# Review of a minibinder against a Ferroglobus methyltransferase

The surface covered by this 81-residue minibinder lay across several strands of a type 11 methyltransferase from Ferroglobus, with a short helix on one side and a loop on the other. All structures and binding effects described here were computed, not measured.

Target sequence: MFFSEVYESWREIQYEKYEEILKRIEANGLSLGKFVLDLGSASGFLYDFLAERAAEVEIVALDVDKKSLMKNSSDHRVIADGDNLPFKKSVFDSLFCVDVAHLLDYLEFDCIKKEGTIVLALPARHKNVFEEILKNKRNCELVEKFVVNGREKELVALLKKL

Starting binder sequence: KLSSAEKLQKILAETEKSLKKAEKSAKSDAKALKSFKNIVAFFKSPSKSSDGSSSVPNAALLTKDDKPVLWSDLLKALAKQ

Predicted complex (target, then binder):
């Protein structure tokens, strides 16, 4: 009972985070398109969120951890190293890189199509990594930076692939 | 001729059999088959490194049964088509 109520509260908090992110995407004239890469997807919270909203997207979940992917309901589940993405250039319409970039050494956006939407989010305690990525971003336009409240305060950047 | 090809033919036959079975079950299975074919096209092809060796991205697709299928194995099977 007690842990069940804690899970429900965290789920609602995470959903509010994703609701705000989607709202900002739309407000900036961006879209998810058809093919979405969920980098460092874990158990697939993005899929669960979008499926409840009847979004018509195909999600490719990528994680190194097979156990997490076994709990993931995404359309395609890929075991791969986030530092060495196995995808061709310009194949995804959007990328969600949420709460994972601090674990990567070589974050790249080459597999995202021109004009594609990129969502980068990290807990505020990882601000240094967040700002370093934005400073060193290549072939991307920073559209908006904002703050959301997930399980903790998070920094979010919306980028557009050039 | 067929030592490694026999192993790959078994993997390919099992994959093709699974795809055909899914294709026959329901309308949603036809959509799943098309989706699988689409994601295969997203993966990098083998490339040669500067030392002349071929490199293929280290990746696996999880089947609905949570079984990993190495991308390198799928590429080798497709190349024999």
């Amino acid at each position: 009972m007690f842990f069940s109520e804690v899970y429900e509260s965290w789920r609602e908090i995470q959903y509010e985070k994703y609701e705000e992110i989607l709202k900002r995407i739309e407000a900036n004239g961006l879209s998810l398109g058809k093919f979405v890469l969920d980098l460092g997807s874990a158990s697939g919270f993005l899929y669960d969120f979008l499926a409840e909203r009847a979004a018509e997207v195909e999600i490719v979940a990528l994680d190194v951890d097979k156990k997490s992917l076994m709990k993931n309901s995404s359309d395609h589940r890929v075991i791969a190293d986030g530092d060495n993405l196995p995808f061709k250039k310009s194949v995804f319409d959007s990328l969600f890189c949420v709460d994972v970039a601090h674990l990567l050494d070589y974050l790249e956006f080459d597999c995202i199509k021109k004009e594609g939407t990129i969502v980068l989010a990290l807990p505020a305690r990882h601000k240094n990594v967040f700002e370093e990525i934005l400073k060193n971003k290549r072939n991307c336009e920073l559209v908006e930076k904002f703050v959301v409240n997930g399980r903790e305060k998070e920094l979010v950047a919306l980028l557009k692939k050039l | 001729k067929l030592s490694s090809a026999e192993k790959l033919q078994k993997i390919l036959a099992e994959t093709e059999k699974s795809l055909k079975k899914a294709e026959k079950s329901a309308k949603s299975d036809a959509k799943a088959l098309k989706s699988f074919k689409n994601i295969v096209a997203f993966f990098k092809s083998p490339s040669k490194s500067s030392d002349g060796s071929s490199s293929v991205p280290n990746a696996a697709l999880l089947t609905k049964d949570d079984k990993p299928v190495l991308w390198s194995d799928l590429l080798k099977a497709l190349a024999k088509q």

1. K44F+P57L+A60V was predicted to weaken binding greatly. In the starting design, binder loop residues Lys44 and Pro57 had both rested on target Pro86, and Lys44 had also contacted Leu85 and Phe87. Binder Ala60 had paired backbone to backbone with target Ile79. The variant had no reliable placement, so no single substitution could be blamed.

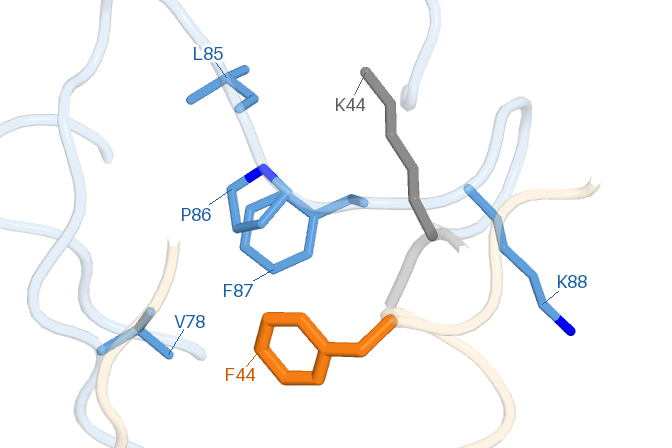
K44F near target Leu85, Pro86 and Phe87, with the old side chain gray, the new one orange and target residues blue. In every panel, a dashed line is a polar contact in that particular model; the text follows the consensus of the predictions, so the two can differ.

2. Swapped into the working design, F43V+K44V+A60I impaired modelled binding. In the binder loop, Val43 no longer reached target Val78, and Val44 lost the hydrogen bond to target Leu85. Ile60 added packing against target Ile79, while binder Ser35 lost hydrogen bonds to Glu58 and His76. Shrinking Phe43 may have left a hydrophobic patch underfilled, though that change was not isolated.

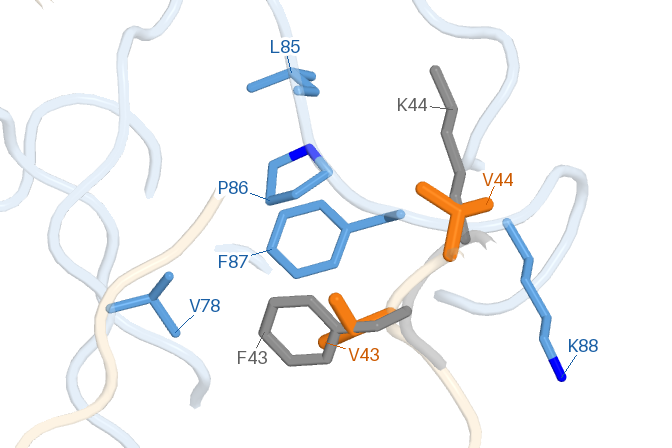
K44V and F43V beside target Val78, Pro86 and Phe87.

3. Against the working design, L61Y was predicted to bind about equally well. Leu61, on the binder's pairing strand, had only grazed target Arg77 and Val78. Tyrosine packed against target His76 and hydrogen-bonded to it, but binder Leu62 exchanged its contact with Ile79 for one with Met70. The new contacts brought no net benefit, and leucine stayed.

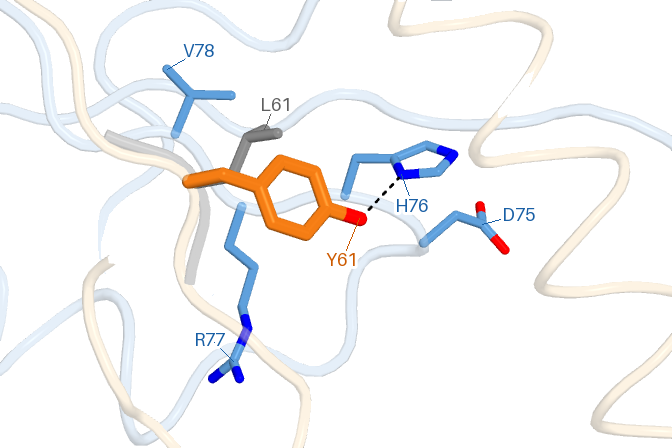
L61Y beside target His76, Arg77 and Val78.

4. In the computations, L62K weakened binding severely. Leu62, on the same strand, had nestled among target Lys66, Leu69, Arg77 and Ile79 while pairing with the Arg77 backbone. With lysine, no dependable complex emerged. A charge was probably unwelcome against the hydrophobic Leu69 and Ile79.

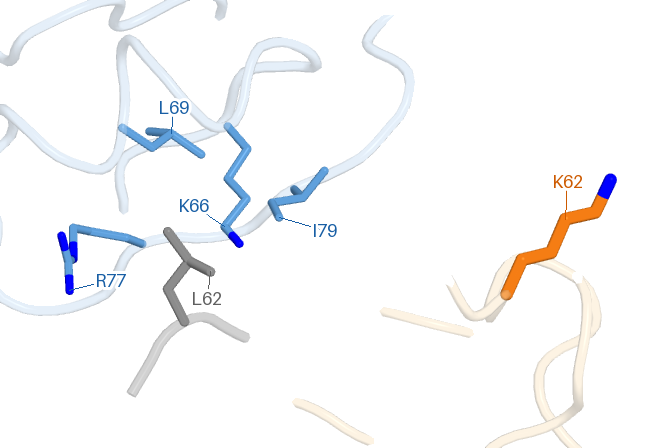
L62K laid onto the earlier design's pose, among target Lys66, Leu69, Arg77 and Ile79.

5. Introduced into the working design, A41P strengthened predicted binding. Near the end of the binder's first helix, proline kept the backbone hydrogen bond that alanine had made to target Lys88, while binder Ser35 lost its bonds to Glu58 and His76. The contacts did not explain the gain, although proline may have stiffened the approach to the following loop. This variant became the working design.

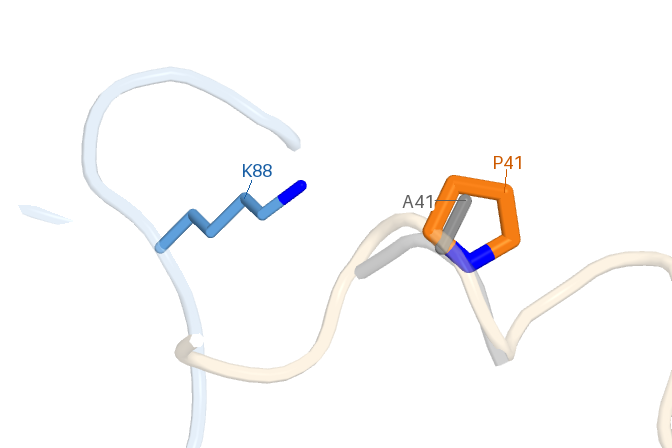
A41P beside target Lys88.

6. Compared with the new working design, A59L+A60E+K64V was expected to be a far poorer binder. On the binder's strand, Ala59 had fitted against target Pro86 and Ala60 against Ile79, while Lys64 in the next loop had only brushed Arg77. The variant could not be placed with confidence. Crowding at position 59 or a charge beside Ile79 were plausible, untested causes.

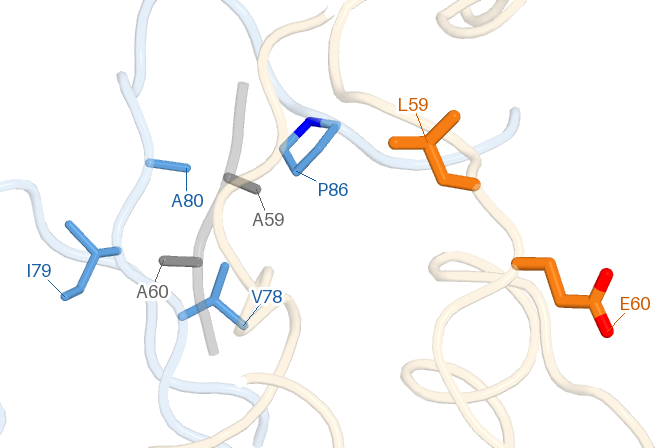
A59L and A60E laid onto the earlier design's pose, near target Val78, Ile79, Ala80 and Pro86.

7. N38T+K44M+P57L was predicted to weaken binding. In the binder's helix, Thr38 traded a hydrogen bond with target Glu58 for packing on Phe35 and His76. Met44 lost the bond to target Leu85, and Leu57 gave up proline's contact with Pro86. New contacts from binder Ser35 and Ser55 evidently did not compensate.

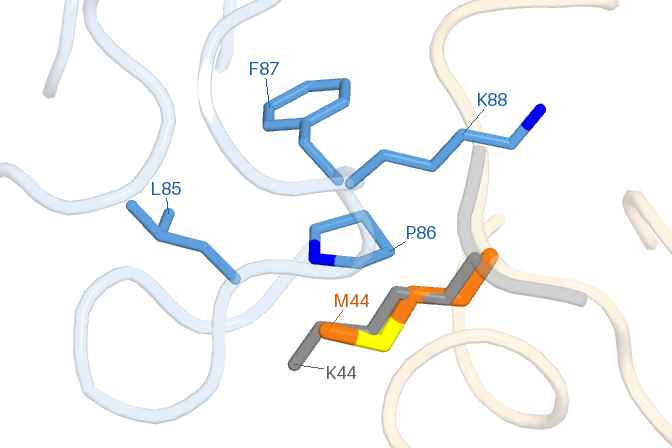
K44M beside target Leu85, Pro86, Phe87 and Lys88.

8. Placed in the working design, K44M+P57Y+A60M reduced computed binding. Met44 again lacked the bond to target Leu85, although it reached Lys88, and Met60 preserved alanine's contacts with Ile79. Tyr57 made no lasting contact with the target. Losing the fit of binder Pro57 against target Pro86 may have contributed, but other substitutions always accompanied that loss.

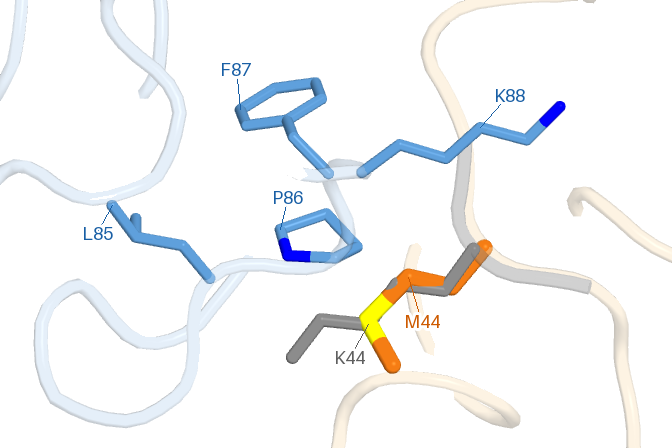
K44M with target Leu85, Pro86, Phe87 and Lys88.

9. Relative to the working design, L33P+P41A+F42I was predicted to be a poorer binder. Ile42 kept the backbone bond to target Lys88 and the packing on Val91 and Phe92, but touched Phe87 in place of Phe35. Ala41 still bonded to Lys88, yet undid the earlier favorable substitution. Position 33 stayed clear of the target, though proline could have strained the binder's helix. Any of these might have contributed.

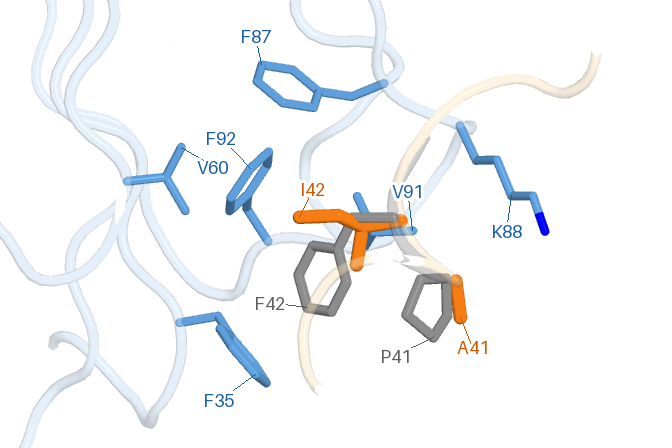
F42I and P41A near target Phe35, Lys88, Val91 and Phe92.

10. In the models, S35E+F36N+N38K strengthened binding. On the binder's helix, Lys38 replaced asparagine's hydrogen bond to target Glu58 with a salt bridge and packed on target Phe35, as binder Ile39 now did too. Asn36 hydrogen-bonded to target His76, where phenylalanine had made no stable contact. Glu35, like serine before it, scarcely met His76. Lysine's long, positively tipped chain seemed well suited to an aromatic ring beside an acid, but the gain belonged to the set, which was carried forward.

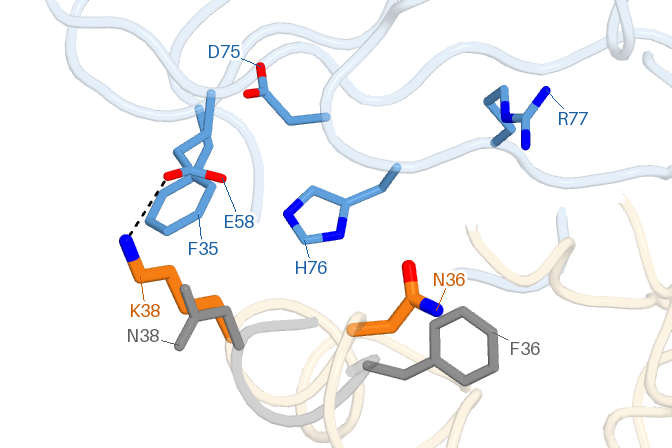
N38K and F36N near target Phe35, Glu58 and His76.

11. Swapped into this working design, L62E sharply impaired predicted binding. Glutamate kept the backbone pairing with target Arg77 and the contact with Leu69, but lost Ile79. Binder Thr63 and Asp66 also lost their hold on Arg77, and Asp66 left Met70. Since both charges had fared badly here, the site appeared to need a hydrophobic side chain despite its basic neighbors.

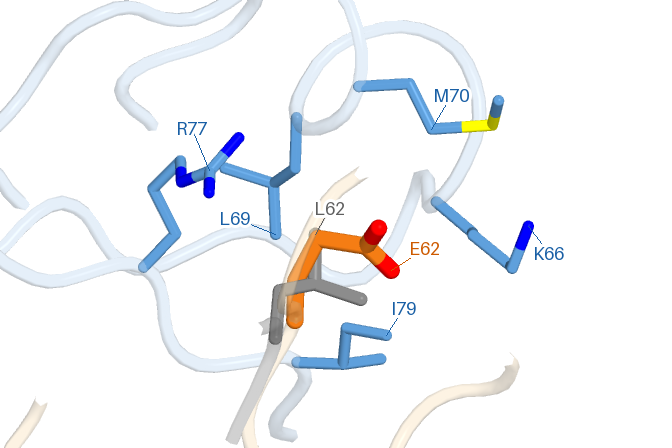
L62E among target Lys66, Leu69, Met70, Arg77 and Ile79.

12. Against the working design, S55P was expected to leave binding essentially unchanged. Neither serine nor proline at this binder strand position engaged the target steadily, which probably explained the indifference. Serine was retained.

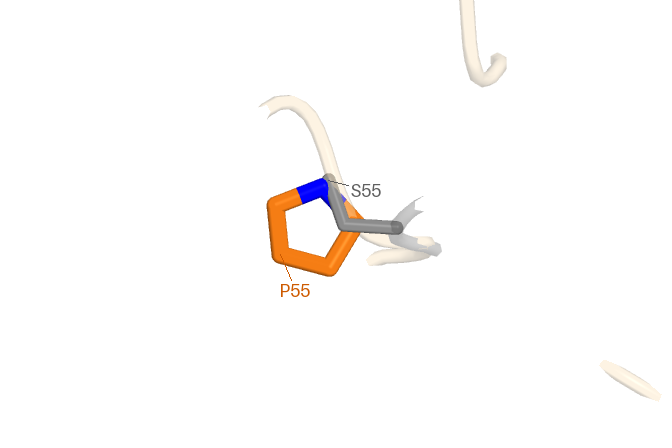
S55P, with no target residue close enough to be drawn.

13. D66N was predicted to make little difference to binding. Asp66, on the binder's fourth strand, had packed on target Met70 and formed a salt bridge with Arg77. Asparagine kept the packing and hydrogen-bonded to both Arg77 and the Met70 backbone. Neutral polar contacts apparently could stand in for the charge pair, and aspartate stayed.

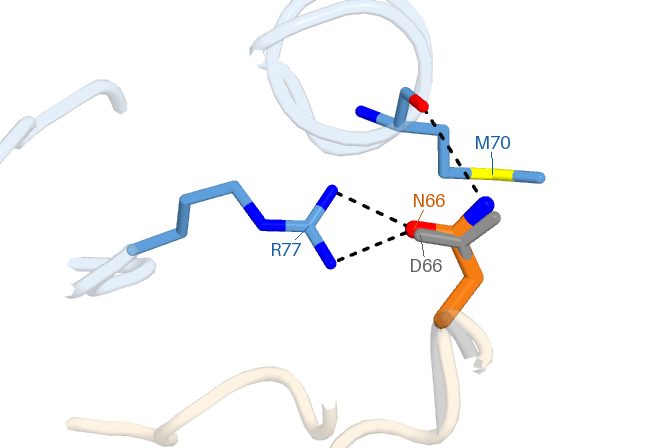
D66N beside target Met70 and Arg77.

14. Added to the working design, K44A+S55P+A60V did not appreciably alter modelled binding. Ala44 kept only the backbone bond to target Pro86, Pro55 grazed Asn84, and Val60 maintained the contacts with Ile79. Unless the changes offset one another, the Lys44 side chain was dispensable, making its loss an unlikely sole cause of the earlier setbacks. The variant was not adopted.

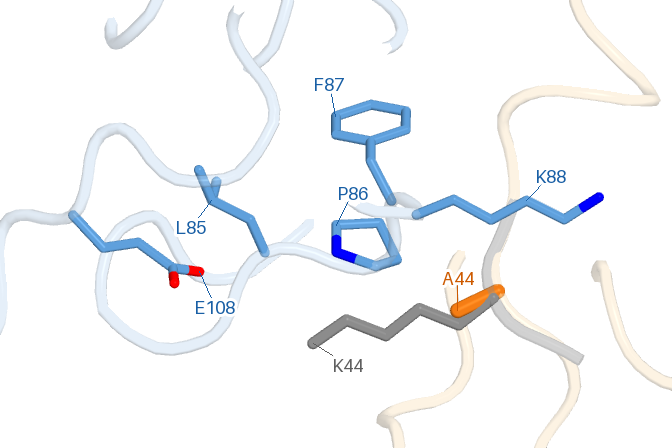
K44A near target Leu85, Pro86, Phe87 and Lys88.

15. Compared with the working design, S4G was predicted to bind about the same. This position near the start of the binder's first helix made no sustained target contact with either residue, and serine was kept.

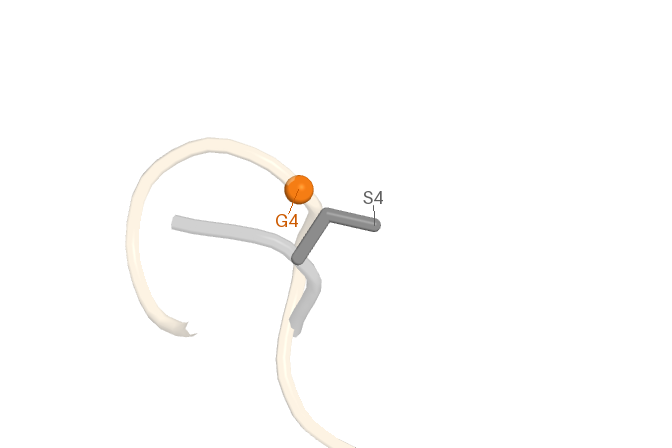
S4G, with no target residue near enough to be shown.

The best design was variant 10, which carried S35E+F36N+N38K+A41P. It was predicted to bind far better than the starting design, with a confidently modelled interface.

Final binder sequence: KLSSAEKLQKILAETEKSLKKAEKSAKSDAKALKENKKIVPFFKSPSKSSDGSSSVPNAALLTKDDKPVLWSDLLKALAKQ

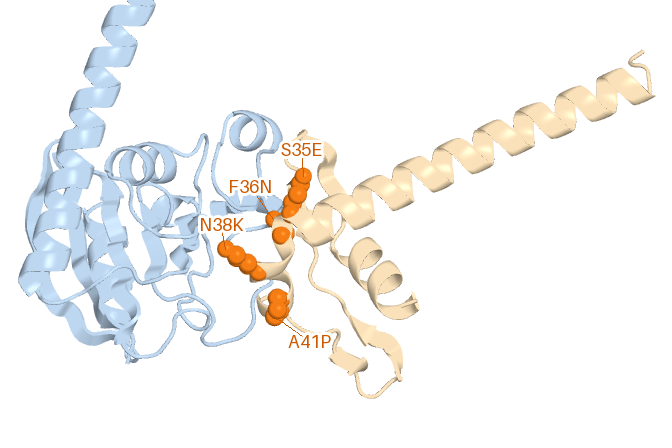
The whole final complex, with the target pale blue, the binder pale orange and side chains that differ from the start as orange spheres.

Overall, the predictions favored a binder strand paired with target Arg77 and Ile79, with leucine at binder position 62 covering Leu69 and Ile79. Charge at that position was the clearest thing to avoid. Binder position 60 accepted alanine or valine, and position 66 accepted aspartate or asparagine facing target Arg77.

Along the binder's helix, the predictions favored proline at 41 and, as a set, Glu35, Asn36 and Lys38, the latter two meeting target His76 and Glu58. Binder Ile39, Phe42 and Phe43 supplied hydrophobic cover for target Phe35, Val60, Val78, Phe87, Val91 and Phe92, while Pro57 and Ala59 sat against Pro86. Variants that shrank either phenylalanine or enlarged positions 57 or 59 all fared worse, though always alongside other substitutions. At binder position 44, the backbone bond to target Pro86 seemed to matter more than the lysine side chain.